Designing a minibinder against an HTH-like domain-containing protein

The target is an HTH-like domain-containing protein from Pseudomonadota, and the binder is an 83-residue minibinder.

Target sequence: MPTKARKTWAQQLQQNYSVTIAMSCAIVGLSRCAYYYQPKLQDDSVMVSVLNAITDQHLRWGFPKYFNRIKKLGYQWNHKRVYRVYCELKLHLRVKRKKRIPPL

Starting binder sequence: SNAFERLYNALDDDDYNSKLLIRDIMRSIRAYRNGRMSRDKIITLLKLFIIGVSMRILDRPDYADEFREVRRELERILRRVQQ

Every structure and every effect on binding described here is computed by a structural model, not measured; the effects are likely, but unverified.

Q: Is binding to the target diminished in the Lys41Ile, Arg56Tyr, Arg68Asn variant?

A: Yes, it is predicted to be diminished, so the template stays as it was. In the template, Lys41 and Arg56, both on the binder's helix 3, hydrogen-bond to the target's backbone: Lys41 at Tyr17 and Ser18, Arg56 at Ala26 and Ile27. Arg68, on helix 4, has no lasting contact. The model can't place this variant reliably, so its new contacts are unknown. Isoleucine can't hydrogen-bond through its side chain, which may contribute, but the three mutations are not separated.

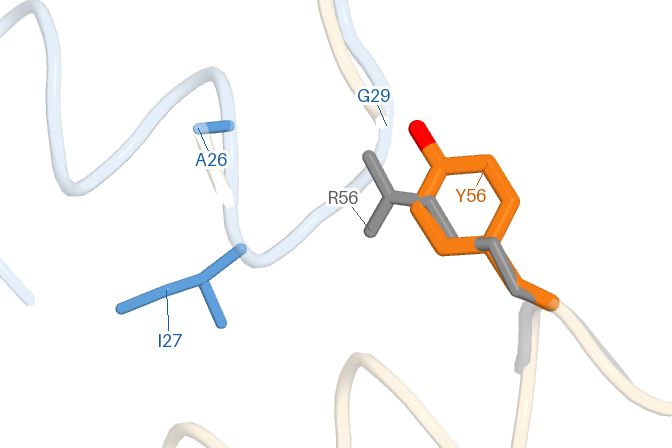
Arg56Tyr near the target's Ala26, Ile27 and Gly29, with the old side chain in gray, the new one in orange and the target in blue, the variant laid onto the earlier pose. Only one of the repeated predictions is pictured each time, with dashes for its possible hydrogen bonds; a bond that most other predictions lack is treated as absent in the text.

Q: If Leu20Phe, Leu21Ala and Met55Lys were adopted, would they be worth keeping for binding purposes?

A: No, predicted binding declines with them, and the template is unchanged. On helix 2, Leu20 only grazes the target's Ala26, while Leu21 sits against Ala26 and Ile27. On helix 3, Met55 rests on the target's Trp9. The variant has no reliable pose. A plausible reason is that alanine offers less nonpolar surface than leucine, and lysine brings a charge to a spot where methionine met an aromatic ring. Which mutation matters most is unknown.

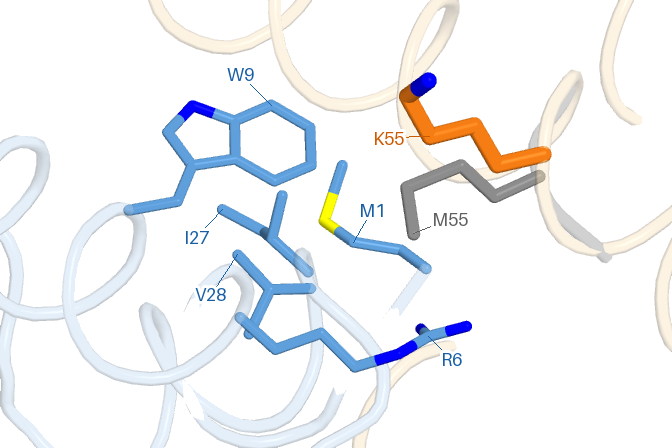
Met55Lys near the target's Met1, Arg6, Trp9, Ile27 and Val28, with the variant laid onto the earlier pose.

Q: So if I introduce Leu20Glu and Asp59Glu, does binding go down?

A: No, it is predicted to go up, and both mutations join the template. Glu20, on helix 2, now lies against the target's Ala26 and forms a salt bridge with its Arg32, where Leu20 had only a glancing contact. Glu59, on helix 3, keeps the salt bridge that Asp59 made with the target's Arg6. The added charge pairing at position 20 is a reasonable explanation, though the two mutations were made together and can't be credited separately.

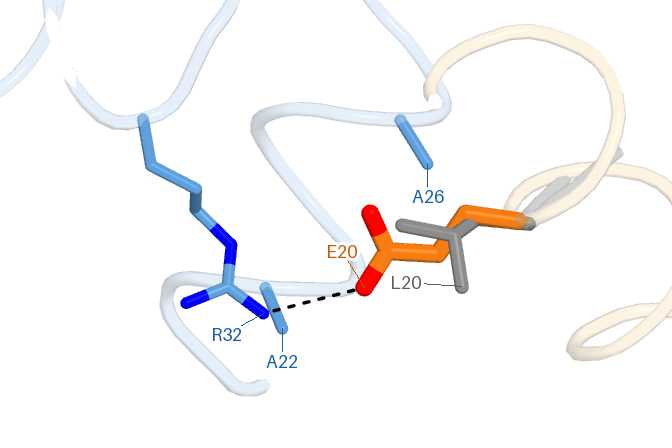
Leu20Glu near the target's Ala22, Ala26 and Arg32.

Q: Could Lys41Arg cost the binder some of its grip on the target?

A: No, the predicted grip tightens, and by a large margin. Arg41 enters the template. It sits on helix 3, and like Lys41 before it, its side chain hydrogen-bonds to the backbone of the target's Tyr17 and Ser18. The listed contacts are therefore the same and don't explain the size of the gain. One inference is that arginine keeps the positive charge while offering more hydrogen-bonding capacity than lysine.

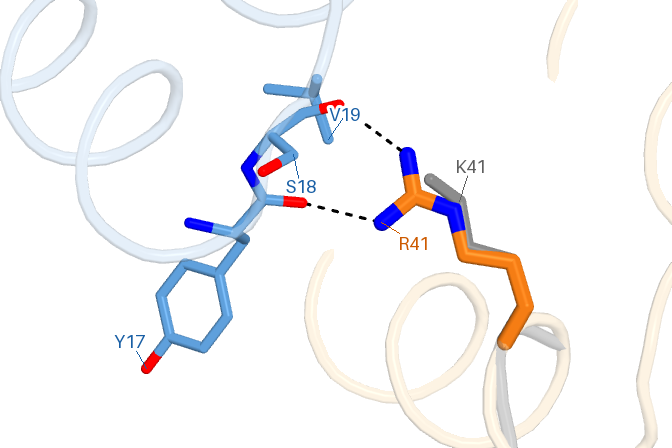
Lys41Arg near the target's Tyr17, Ser18 and Val19, with the old binder laid onto the new pose.

Q: What's the binding outcome of Asn17Trp?

A: A large predicted reduction, so Asn17 stays. This helix 2 residue hydrogen-bonds to the backbone of the target's Cys25 and Leu30 and also touches Gly29. Trp17 rests on Gly29 and Ser31 but loses those hydrogen bonds. As this is a single mutation, the drop belongs to it alone. Tryptophan's size may be the difficulty, since it is far bulkier than asparagine.

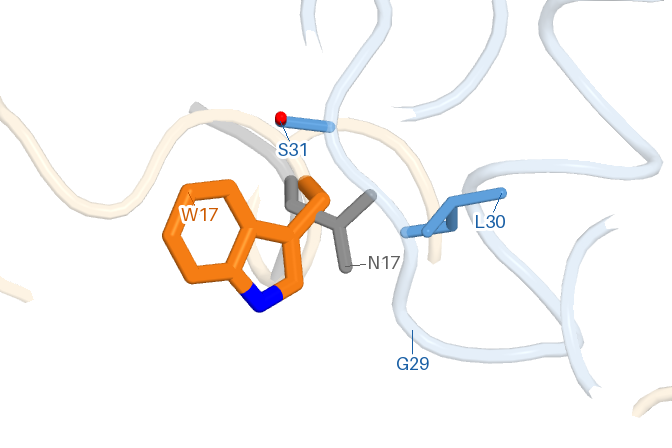
Asn17Trp near the target's Gly29, Leu30 and Ser31, with the old binder laid onto the new pose.

Q: Is binding to the target diminished in the Arg6Leu variant?

A: No, it is predicted to be essentially undiminished, but with no gain the mutation is not carried forward. The binder's own Arg6, on helix 1, has no lasting contact with the target, and neither does Leu6. That fits the flat result: swapping a charged side chain for a nonpolar one seems to matter little where nothing on the target is being held.

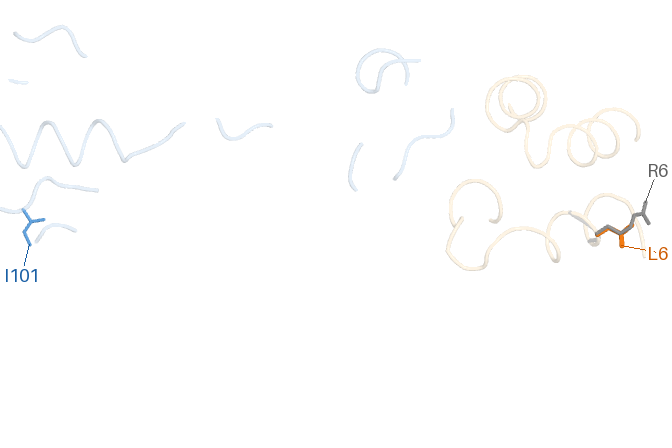
Arg6Leu on the binder, with the target's Ile101 nearby.

Q: If Leu48Arg, Glu59Asp and Tyr63Phe were adopted, would they be worth keeping for binding purposes?

A: No, predicted binding declines sharply with them, and the template stands. Leu48, on helix 3, rests on the target's Tyr17 and Ile27, and Glu59 forms the salt bridge with the target's Arg6. Tyr63, in a loop, has no lasting contact. The variant's pose is unreliable. Putting a charged arginine in place of leucine on a largely nonpolar contact is a likely problem, but the mutations are not tested apart.

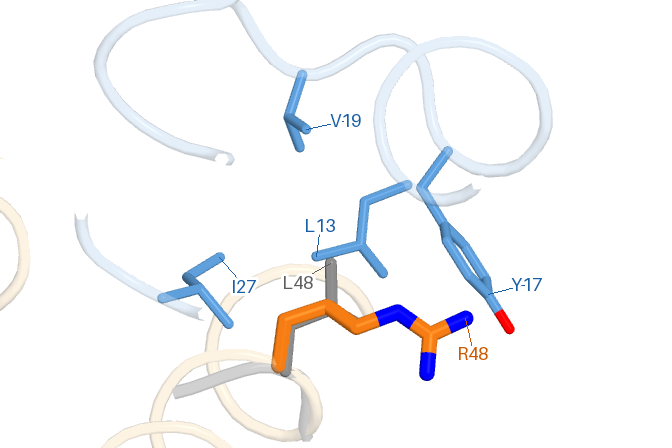
Leu48Arg near the target's Leu13, Tyr17, Val19 and Ile27, with the variant laid onto the earlier pose.

Q: So if I introduce Asn17Val, Phe49His and Arg56Tyr, does binding go down?

A: No, it is predicted to go up, and all three mutations join the template. On helix 2, Val17 gives up asparagine's hydrogen bonds but settles against the target's Gly29, Leu30 and Ser31. On helix 3, His49 still covers Met23 and Ile27, while Tyr56 keeps a hydrogen bond to the backbone of Ala26 and adds contact with Gly29. Elsewhere, Glu59 gains a hydrogen bond to the backbone of the target's Met1, and Leu48 loses touch with Ile27. Compact, nonpolar valine may suit its site, but the gain belongs to the set.

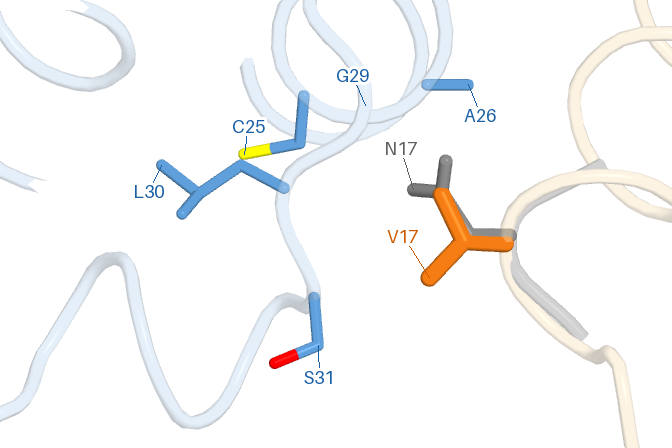
Asn17Val near the target's Cys25, Ala26, Gly29, Leu30 and Ser31.

Q: Could Met55Tyr cost the binder some of its grip on the target?

A: Yes, the predicted grip loosens greatly, and Met55 stays. This helix 3 residue rests on the target's Trp9 and Val28. With tyrosine there, the model finds no dependable pose, so the replacement contacts can't be read. Here the mutation stands alone, so the loss is its own. Tyrosine is bulkier and more rigid than methionine, which may make it a poorer match for this nonpolar spot.

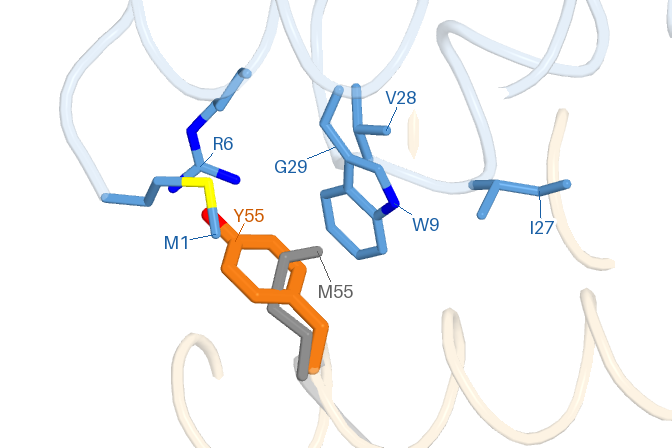
Met55Tyr near the target's Met1, Arg6, Trp9, Ile27, Val28 and Gly29, with the variant laid onto the earlier pose.

Q: What's the binding outcome of Val17Asn together with Glu59Asp?

A: A large predicted reduction; the template keeps Val17 and Glu59. Asn17 merely skims the target's Ala26, Gly29, Leu30 and Ser31, and doesn't recover the hydrogen bonds asparagine made in the starting design. Asp59 keeps the salt bridge with the target's Arg6 but loses the hydrogen bond to Met1. Met55 also loses its contact with Val28. Aspartate's shorter side chain may reach less far, though the two mutations' shares are unresolved.

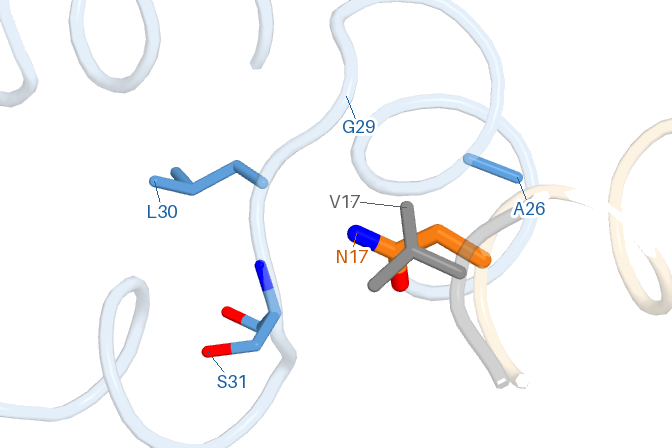
Val17Asn near the target's Ala26, Gly29, Leu30 and Ser31.

Q: Is binding to the target diminished in the Arg41Met, Thr44Met variant?

A: Yes, it is predicted to be strongly diminished, and neither mutation is kept. Both positions are on helix 3, close to the target's Tyr17: Arg41 hydrogen-bonds to the backbone of Tyr17 and Ser18, and Thr44 rests against Tyr17. The variant can't be placed reliably. Methionine has neither arginine's charge nor its hydrogen-bonding ability, a probable part of the loss, though Thr44Met may contribute too.

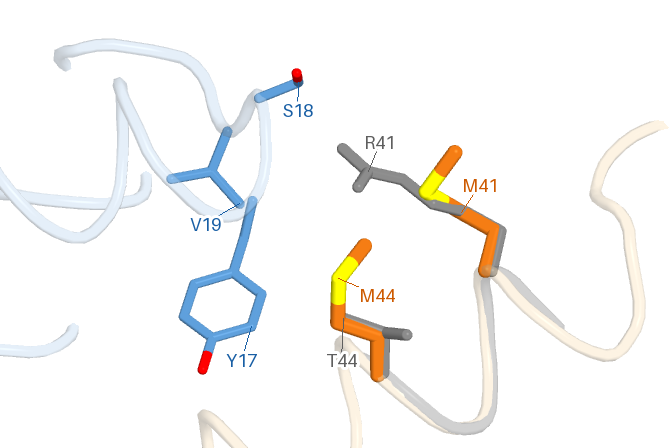
Arg41Met and Thr44Met near the target's Tyr17, Ser18 and Val19, with the variant laid onto the earlier pose.

Q: If Arg27Ser, His49Phe and Gly52Ser were adopted, would they be worth keeping for binding purposes?

A: Not especially; predicted binding barely changes, so the template is left alone. Arg27, on helix 2, has no lasting contact before or after. On helix 3, Phe49 covers the target's Met23 and Ile27 just as His49 does. Ser52 gains a hydrogen bond to the backbone of Ile27 and rests on that residue, where Gly52 only brushed it. The extra contact brings no visible benefit, and the contacts don't say why.

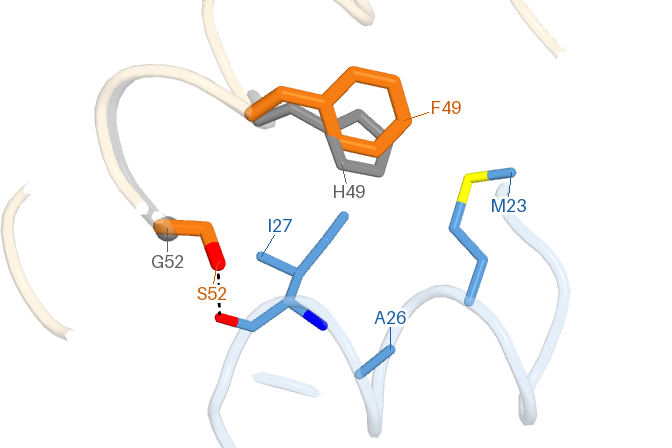
His49Phe and Gly52Ser near the target's Met23, Ala26 and Ile27.

Q: So if I introduce Arg41Val and Ile51Lys, does binding go down?

A: Yes, it is predicted to drop a long way, and the template is unchanged. Arg41 makes the hydrogen bonds to the backbone of the target's Tyr17 and Ser18, and Ile51, also on helix 3, rests on Trp9. No reliable pose emerges for the variant. The pair swaps polarity the wrong way round for these contacts: valine can't replace arginine's hydrogen bonds, and lysine puts charge where a nonpolar side chain met an aromatic one. Either could be responsible.

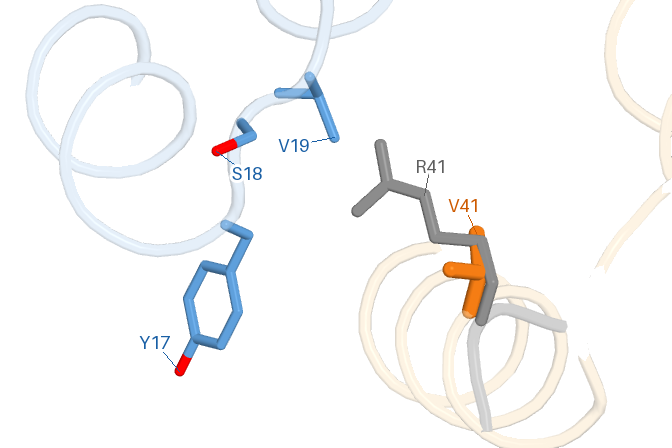
Arg41Val near the target's Tyr17, Ser18 and Val19, with the variant laid onto the earlier pose.

Q: Could Asp24Ala, Arg41Tyr and Leu45Asn cost the binder some of its grip on the target?

A: Yes, the predicted grip loosens severely, and none of the three is kept. Asp24, on helix 2, and Leu45, on helix 3, both lie against the target's Met23, while Arg41 holds the backbone at Tyr17 and Ser18. The variant has no trustworthy pose. Asparagine is a polar substitute for leucine beside a nonpolar methionine, and tyrosine lacks arginine's charge; both are plausible causes, but they can't be told apart.

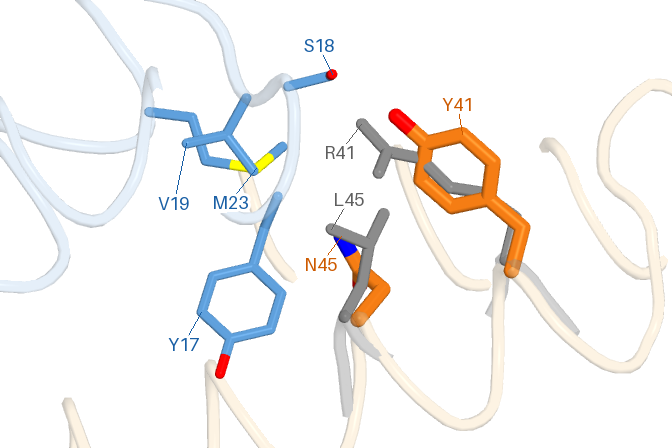
Arg41Tyr and Leu45Asn near the target's Tyr17, Ser18, Val19 and Met23, with the variant laid onto the earlier pose.

Q: What's the binding outcome of Leu21Phe together with Asp24Tyr?

A: A large predicted reduction, so Leu21 and Asp24 remain. Both are on helix 2. Phe21 still covers the target's Ala26 and Ile27, and Tyr24 touches Ala22 as well as Met23. Against that, Glu20 loses its contact with Ala26. So small a change in contacts doesn't account for so large a drop. Two bulkier aromatic side chains may crowd this part of the interface, but that is only an inference.

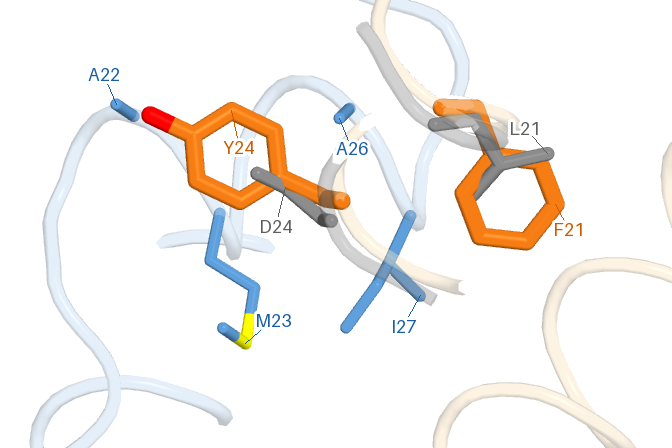
Asp24Tyr and Leu21Phe near the target's Ala22, Met23, Ala26 and Ile27.

Q: Is binding to the target diminished in the Arg41Leu, His49Ile, Glu59Phe variant?

A: Yes, it is predicted to be strongly diminished, and the template holds. All three positions are on helix 3. Arg41 hydrogen-bonds to the backbone of Tyr17 and Ser18, His49 covers Met23 and Ile27, and Glu59 pairs with the target's Arg6 and hydrogen-bonds to the backbone of Met1. The variant's pose is unreliable. Leucine and phenylalanine both remove charge from places where it was in use, a likely cause, though the shares are unknown.

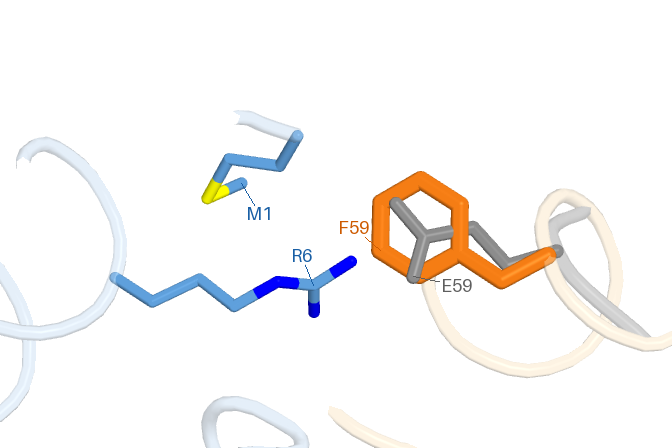
Glu59Phe near the target's Met1 and Arg6, with the variant laid onto the earlier pose.

The best design overall is therefore the template that carries Asn17Val, Leu20Glu, Lys41Arg, Phe49His, Arg56Tyr and Asp59Glu, predicted to bind far better than the starting design.

Final binder sequence: SNAFERLYNALDDDDYVSKELIRDIMRSIRAYRNGRMSRDRIITLLKLHIIGVSMYILERPDYADEFREVRRELERILRRVQQ

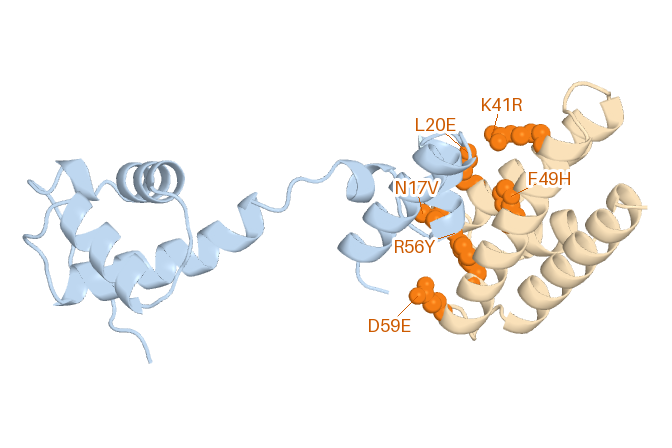
The whole final complex, with the target in pale blue, the binder in pale orange and the side chains that differ from the start as orange spheres.

What does this target want from a binder? The predictions favor an interface carried by helices 2 and 3, with charge at a few points and nonpolar side chains between them. Position 41 has the clearest preference: arginine, facing the backbone of the target's Tyr17 and Ser18, is predicted to be much better than lysine. Every nonpolar or tyrosine replacement there came in a losing design, though always with other mutations. Position 59 favors an acid to pair with the target's Arg6, and glutamate looks safer than aspartate, again from combined mutations.

Near the target's Trp9, the predictions favor nonpolar side chains at positions 51 and 55. Methionine is the best choice seen at 55, where tyrosine alone is strongly unfavorable. Leucines at 21, 45 and 48 cover the nonpolar stretch formed by Leu13, Tyr17, Met23, Ala26 and Ile27, and the designs that replaced them all lost, but never through a single mutation. Position 49 seems more tolerant, since histidine and phenylalanine make the same contacts.

At position 17, beside Gly29, Leu30 and Ser31, compact valine appears in the best design, while tryptophan is best avoided. Glutamate at 20 and tyrosine at 56 also belong to the best design, but their separate contributions are untested; tyrosine at 56 appeared in a losing combination too. Asp24 and Thr44 are sensibly left alone until they are tested singly. Changes at positions that don't touch the target, such as the binder's Arg6, are expected to matter little.